The binder covered a largely helical surface of an anti-sigma factor antagonist from Actinomycetes, where leucine, isoleucine and valine side chains lay beside small polar residues and a short loop.

Target sequence: MSPLTTTHHATATGPVLRVGGDLDYEHAPALREHVERVVLTPGQCLTVDLSDLQFCDSSGITALLAARRHTQAAGAALVLAHVPANTLRILAIVGLDQVFTIHPGSGTV

Starting design, a 94-residue minibinder: SMEEVRERVLDLLLESFRPLSPEERREIRREIREIAQRLIREFRRTGGDPEDIAELQEIYNEADQVGDDDQKLHNLIFRILVILSRYIQRRRNQ

Predicted complex (target, then binder):
């Protein structure tokens, strides 16, 4: 029910993109568009902070996969941080938990 | 190999995740049906889960009924990914 929120800020190792609310089919284009506006240079790391994520379905996971492909094309890496337990479980079911770099401590809350 | 098929399913998932022309939509539906039939043949040959075979048959039939609903199209591809990932995992565990 919550609208998607996306914000980012720079850090020493790269941008941090905070994603909150519902990441579903309706809202996934907004995430894709925001990721495309984030400035990435080779060797940087885009951290996607999911601590405020309230809902994520198959479309949400696809949006995260698209973000990963975008960062790879820029020569950068993508890390998922604070991944909710339910989202981590879905990633494992489709075998994508081996594809993403997931920060330690995801799934503990 | 089934891993190569899975890589194609992932590419198709991303291709479907943007605005589609009517021609692109038709092409994606055709590929969904081709992949579903290929997986049905593979699962029958190797003794795959009958419930997965039944779901692949449903996916094949549903691809004709999607119309212009791109969310349904995306969901069909994701269902294939789940079935195929489960099959690949089971083969690794043998």
């Amino acid at each position: 029910m919550s609208p998607l929120t996306t914000t980012h800020h720079a850090t020493a190792t790269g941008p941090v993109l905070r994603v909150g609310g519902d990441l579903d089919y309706e809202h996934a284009p907004a995430l894709r568009e925001h990721v495309e506006r984030v400035v990435l240079t080779p060797g940087q790391c885009l951290t996607v902070d999911l601590s405020d994520l309230q809902f994520c379905d198959s479309s949400g996971i696809t949006a995260l996969l698209a973000a990963r492909r975008h960062t790879q094309a820029a020569g950068a890496a993508l890390v998922l941080a604070h991944v909710p337990a339910n989202t981590l479980r879905i990633l494992a079911i489709v075998g994508l938990d081996q594809v993403f770099t997931i920060h330690p401590g995801s799934g503990t809350v | 190999s089934m891993e190569e098929v899975r890589e194609r399913v992932l590419d198709l998932l991303l291709e479907s995740f943007r605005p589609l022309s009517p021609e692109e939509r038709r092409e994606i539906r055709r590929e969904i049906r081709e992949i579903a039939q290929r997986l049905i043949r593979e699962f029958r040959r190797t003794g795959g889960d009958p419930e997965d075979i039944a779901e692949l048959q449903e996916i094949y039939n549903e691809a004709d009924q999607v119309g212009d609903d791109d969310q349904k199209l995306h969901n069909l591809i994701f269902r294939i990914l789940v079935i195929l990932s489960r099959y690949i995992q089971r083969r690794r565990n043998q």

All structures and binding effects described here were predicted by computation, and none was measured at the bench. Each mutant was built on and compared with the template, the best design up to that point. Residues belong to the binder unless assigned to the target.

## Mutant 1

Leu14→Tyr replaced a helix 1 residue that rested against target Leu65, Ala66 and Arg69. The predicted effect was negative. Tyrosine hydrogen-bonded to target Arg32 but left target Leu65, while Phe78 and Ser85 lost target Val94. The larger ring may have displaced the binder.

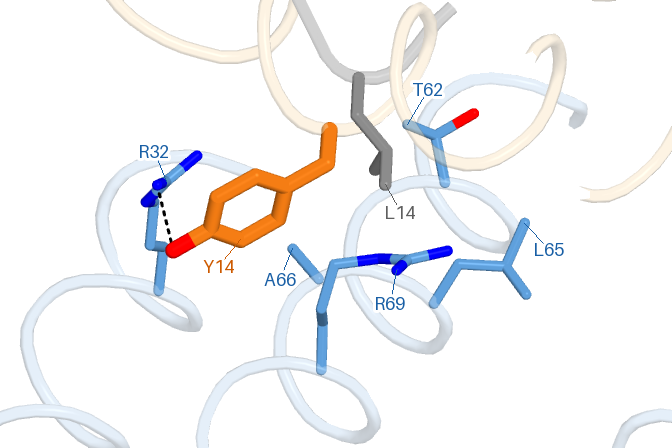
Leu14→Tyr is shown with the old side chain gray, the new one orange, and target Arg32, Leu65, Ala66 and Arg69 blue. Here and below, any dashes link polar atoms that lie close in one sampled model; the text goes by what most predictions agree on, which may be fewer bonds.

## Mutant 2

Phe17→Ser + Asp70→Phe altered helices 1 and 4. Phe17 had covered target Ala28, Ser59, Thr62 and Ala63, whereas Asp70 grazed target Tyr25. The calculation disfavored the pair. Of those four contacts, serine kept only Thr62, a loss that probably outweighed the new packing of Phe70 against target Tyr25.

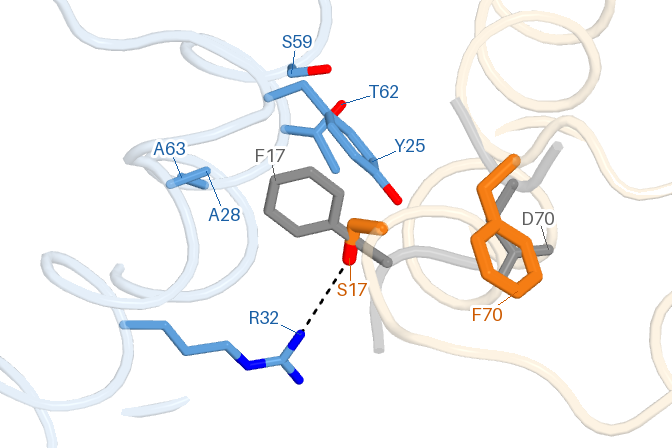
Phe17→Ser + Asp70→Phe is shown with target Tyr25, Ala28, Ser59, Thr62 and Ala63.

## Mutant 3

Asp70→Asn removed the charge from a residue just within reach of target Tyr25. The predicted effect was neutral, and the template was retained. Asparagine made the same marginal contact, suggesting that this charge mattered little.

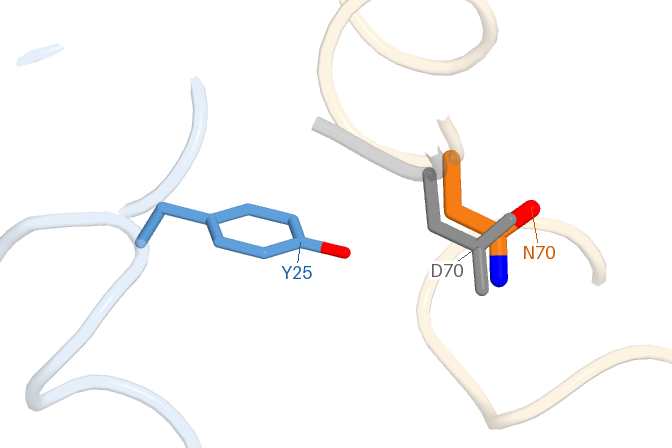
Asp70→Asn is shown beside target Tyr25.

## Mutant 4

His74→Ala shortened a helix 4 residue that lay against target Thr62 and hydrogen-bonded to it. By the model, this mutant was less likely to bind. Alanine made no lasting contact, and Phe17 lost part of its footing. New contacts elsewhere, including a salt bridge from Glu7 to target Arg68, apparently did not compensate.

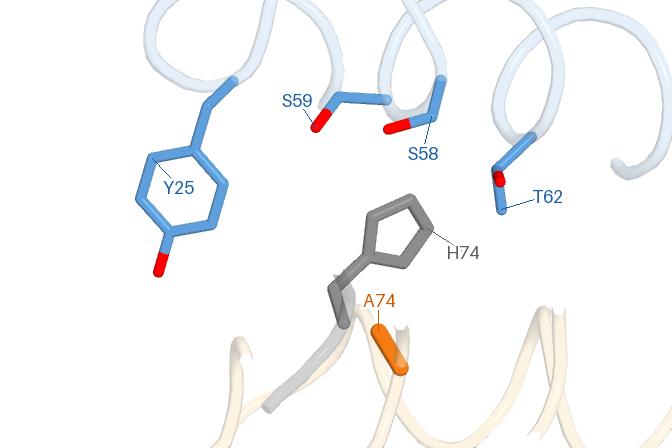
His74→Ala is shown with target Tyr25, Ser58, Ser59 and Thr62.

## Mutant 5

Ile83→Ala trimmed a helix 4 residue with no persistent target contact. The predicted effect was strongly positive, and this mutant became the template. Alanine also stayed clear of the target, but His74 reached target Ser58, Val82 met target Ile93, and Gln89 hydrogen-bonded to the backbone of target Ala92. Removing bulk may have let the helix settle more closely.

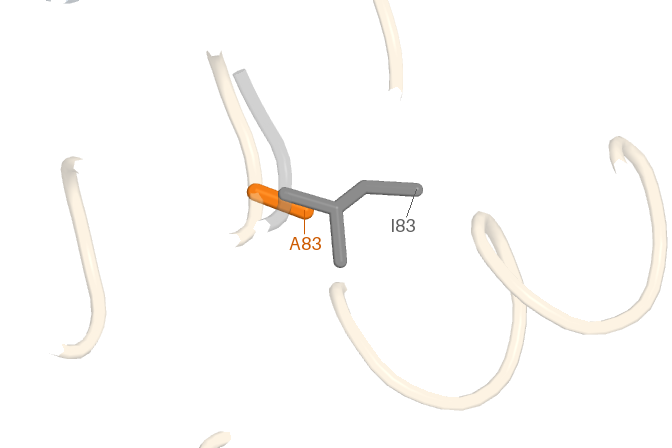
Ile83→Ala is shown with no target residue near enough to draw.

## Mutant 6

Leu14→Ile placed an isomer where leucine had touched target Leu65, Ala66 and Arg69. The calculation strongly disfavored it. Those contacts survived, but Phe17 lost target Ala63, and Arg6 lost the hydrogen bonds it made in the template to the backbone of target Val94 and Gly95. Branching nearer the main chain may have shifted helix 1.

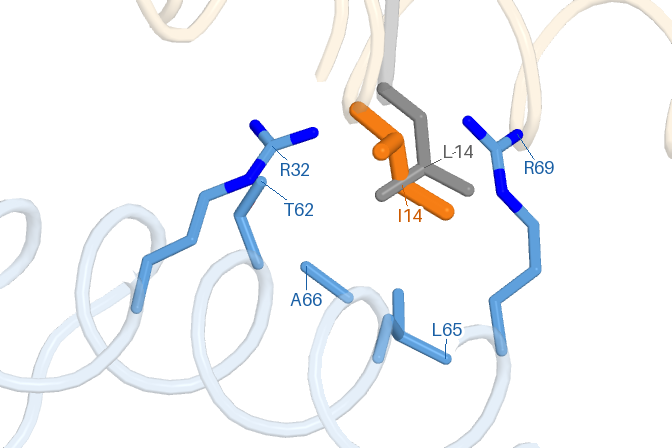
Leu14→Ile is shown with target Arg32, Leu65, Ala66 and Arg69.

## Mutant 7

Arg18→Glu reversed the charge of a loop residue that had no stable partner on the target. The model rated this mutant more likely to bind, and it became the template. Glutamate gained no contact, and Phe17 lost a backbone hydrogen bond to target Arg32, so contacts did not explain the gain. Relief of repulsion from that arginine was one possibility.

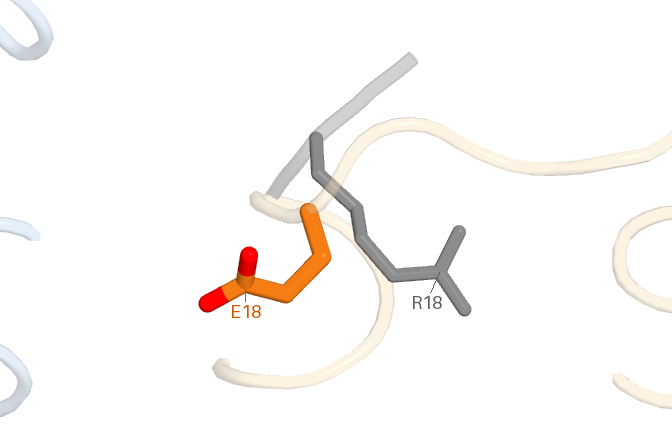
Arg18→Glu is shown without target residues, none being close enough.

## Mutant 8

His74→Asp introduced an acid where histidine had contacted target Ser58, Ser59 and Thr62. The predicted effect was strongly negative. Aspartate merely brushed target Tyr25, Asn75 lost its hydrogen bond to target Ser58, and the Arg6 bonds disappeared. A short, charged group probably could not fill the ring's place.

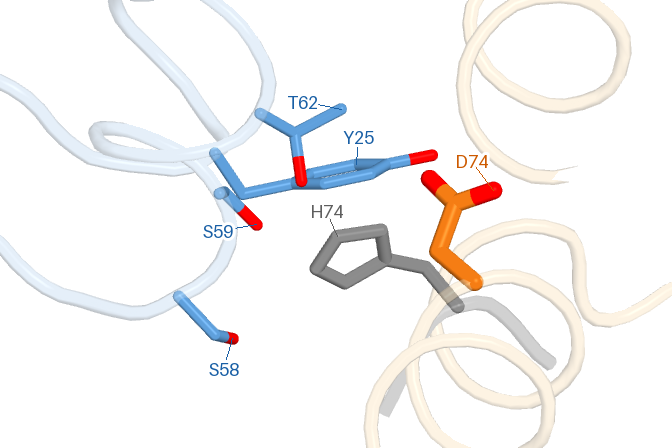
His74→Asp is shown with target Tyr25, Ser58, Ser59 and Thr62.

## Mutant 9

Leu81→Val shortened a helix 4 side chain that leaned on target Val94. Binding became far less likely, by the model. Valine hardly reached that residue, and the Arg6 bonds were lost, although Val82 now met target Val94. Leucine's length appeared to matter.

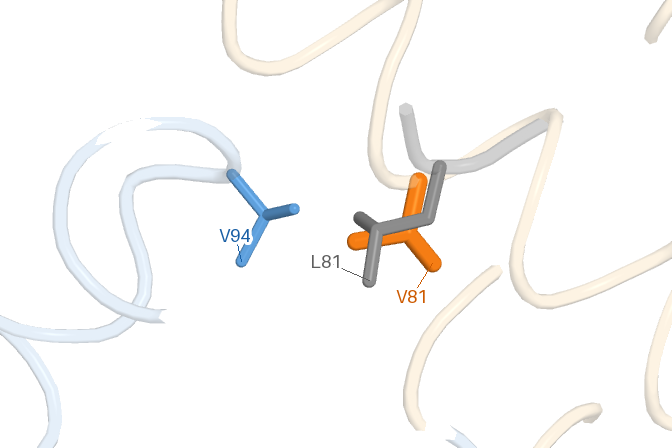
Leu81→Val is shown beside target Val94.

## Mutant 10

His74→Asn put a neutral amide in place of the ring lying on target Ser58, Ser59 and Thr62. It was heavily disfavored by the calculation. Asparagine only skimmed the latter two, and the Arg6 bonds were again absent. Together with alanine and aspartate, it suggested that the site needed histidine's combination of size and hydrogen bonding.

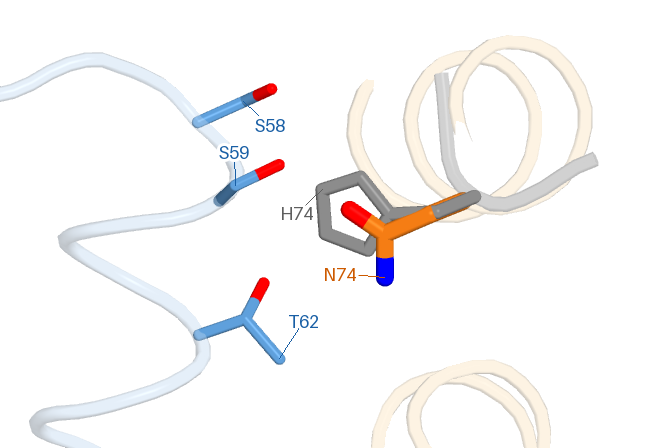
His74→Asn is shown with target Ser58, Ser59 and Thr62.

## Mutant 11

Phe78→Met + Val82→Ala changed helix 4, where Phe78 sat against target Ser58, Ile61 and Val94, and Val82 grazed target Ile93 and Val94. A large negative effect was predicted. Alanine contacted target Val94, but methionine missed target Ile61, and the Arg6 bonds vanished. Loss of the aromatic ring was a plausible cause, though neither edit was tested alone.

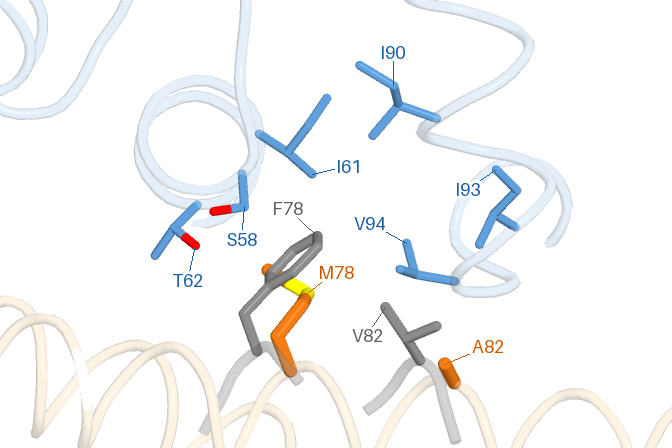
Phe78→Met + Val82→Ala is shown with target Ser58, Ile61, Ile93 and Val94.

## Mutant 12

Leu10→Val + Leu14→Glu changed two helix 1 leucines, the first touching target Leu65 and Leu96, the second target Leu65, Ala66 and Arg69. The model found this mutant much less likely to bind. Glutamate formed a salt bridge with target Arg69 but left target Ala66, valine scarcely reached target Leu65, and Arg6 lost its bonds. The combined loss of nonpolar packing probably outweighed the charge pairing.

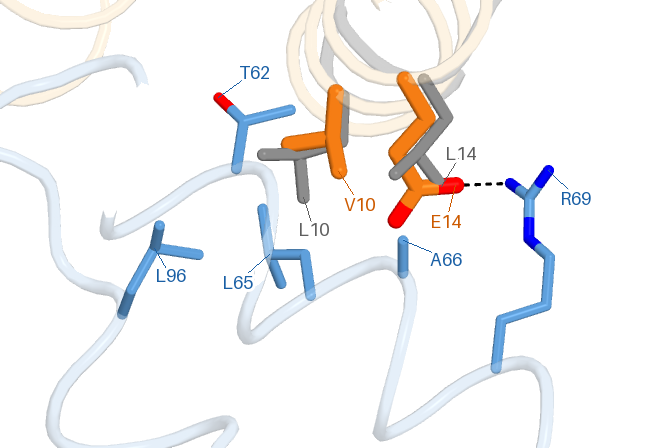
Leu10→Val + Leu14→Glu is shown with target Leu65, Ala66, Arg69 and Leu96.

## Mutant 13

Leu81→Thr set a small polar residue where leucine had met target Val94. The calculation strongly disfavored the change. Threonine made only glancing contact, and both Arg6 and Asn75 lost their hydrogen bonds to the target. Since valine had fared similarly, the short, branched shape seemed a likelier cause than polarity.

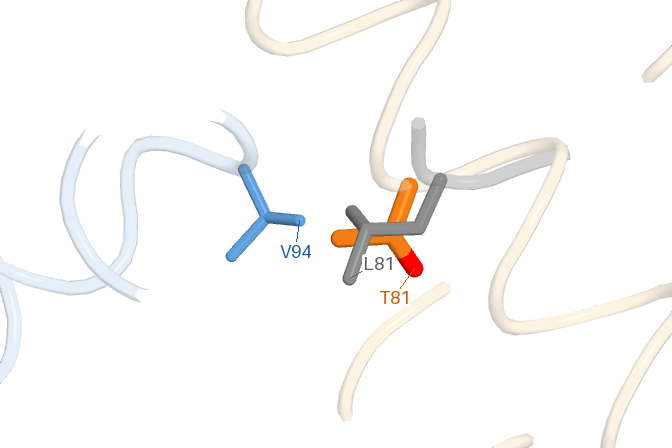
Leu81→Thr is shown beside target Val94.

## Mutant 14

Leu10→Ala cut back the side chain resting on target Leu65 and Leu96. Its predicted effect was large and negative. Alanine kept no lasting contact, and the Arg6 bonds were lost, suggesting that leucine helped hold helix 1 against this hydrophobic patch.

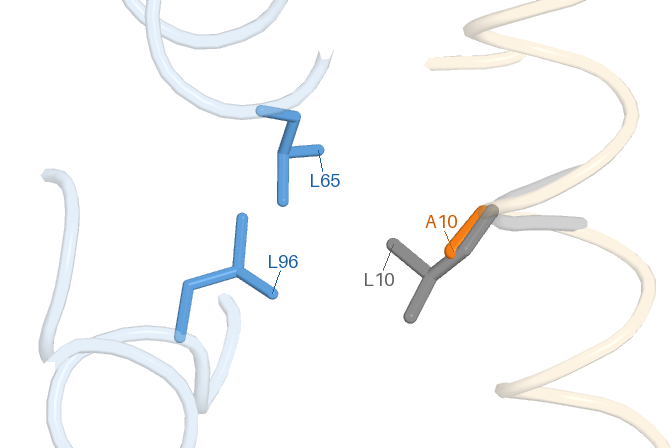
Leu10→Ala is shown with target Leu65 and Leu96.

## Mutant 15

Arg6→Trp + Val82→Ile replaced the helix 1 arginine bonded to the backbone of target Val94 and Gly95, and the valine grazing target Ile93 and Val94. The calculation favored the pair, which entered the template. Tryptophan kept a hydrogen bond to the target Val94 backbone while covering target Gly95, Leu96 and Val99. Ile82 settled against target Ile93 and Phe78 reached target Ile90, although Leu14 left target Arg69. Broader hydrophobic burial probably explained the gain, to which either edit could have contributed.

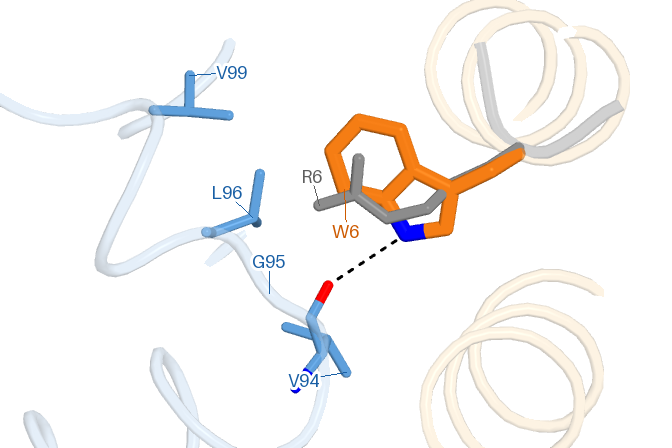
Arg6→Trp is shown with target Val94, Gly95, Leu96 and Val99.

## Mutant 16

Trp6→Leu exchanged the ring spanning target Val94, Gly95, Leu96 and Val99 for a smaller nonpolar group. The predicted effect was negative. Leucine made no persistent contact, and Phe78 lost target Ile90. Hydrophobicity alone seemed insufficient without tryptophan's reach and hydrogen-bond donor.

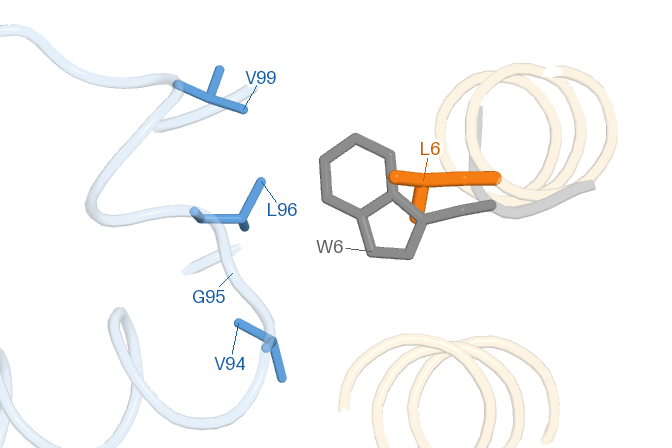
Trp6→Leu is shown with target Val94, Gly95, Leu96 and Val99.

## Mutant 17

Gln71→Glu added a charge to a helix 4 residue lying against target Tyr25. By the model, binding was about as likely as before, and the template was kept. Glutamate preserved the contact, which probably depended more on shape than on charge.

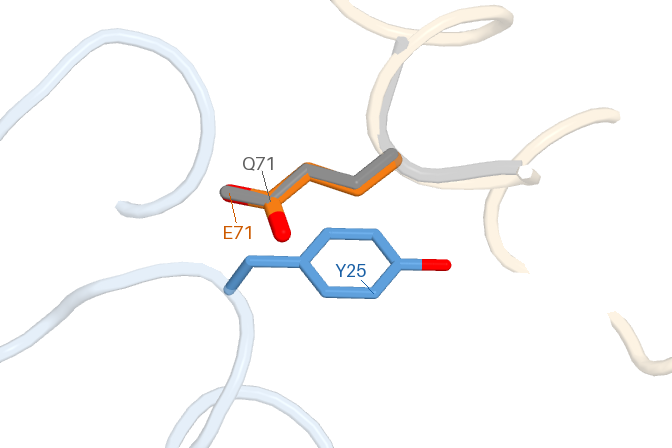
Gln71→Glu is shown beside target Tyr25.

## The resulting design

The best design carried Arg6→Trp + Arg18→Glu + Val82→Ile + Ile83→Ala. The calculation strongly favored it over the start, and its interface was predicted with confidence.

Final sequence: SMEEVWERVLDLLLESFEPLSPEERREIRREIREIAQRLIREFRRTGGDPEDIAELQEIYNEADQVGDDDQKLHNLIFRILIALSRYIQRRRNQ

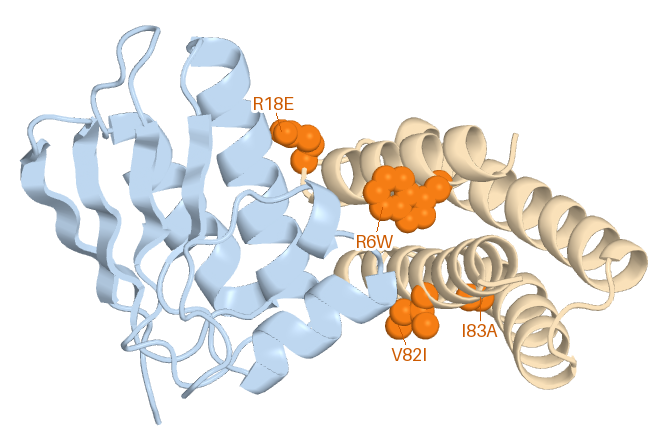
The final complex is shown with the target pale blue, the binder pale orange, and side chains that differ from the start as orange spheres.

The predictions favored a mostly hydrophobic interface carried by helices 1 and 4. On helix 1, they preferred a large hydrogen-bonding aromatic at position 6, leucines at 10 and 14 over target Leu65, and probably phenylalanine at 17. On helix 4, they preferred histidine at 74 against target Thr62, leucine at 81 against target Val94, and probably phenylalanine at 78 and isoleucine at 82. Positions 17, 78 and 82 were changed only in pairs. Hydrogen bonds from Asn75, Ser85 and Gln89, and a salt bridge from Asp11 to target Arg69, accompanied this packing but were not tested by edits.

Away from direct contact, the calculation favored alanine at 83 and glutamate at 18, while it was indifferent to conservative charge changes at the peripheral positions 70 and 71. It disfavored shortening the side chains at 6, 10, 74 and 81, and replacing Leu14 with a bulkier or differently branched residue, even when a new hydrogen bond formed.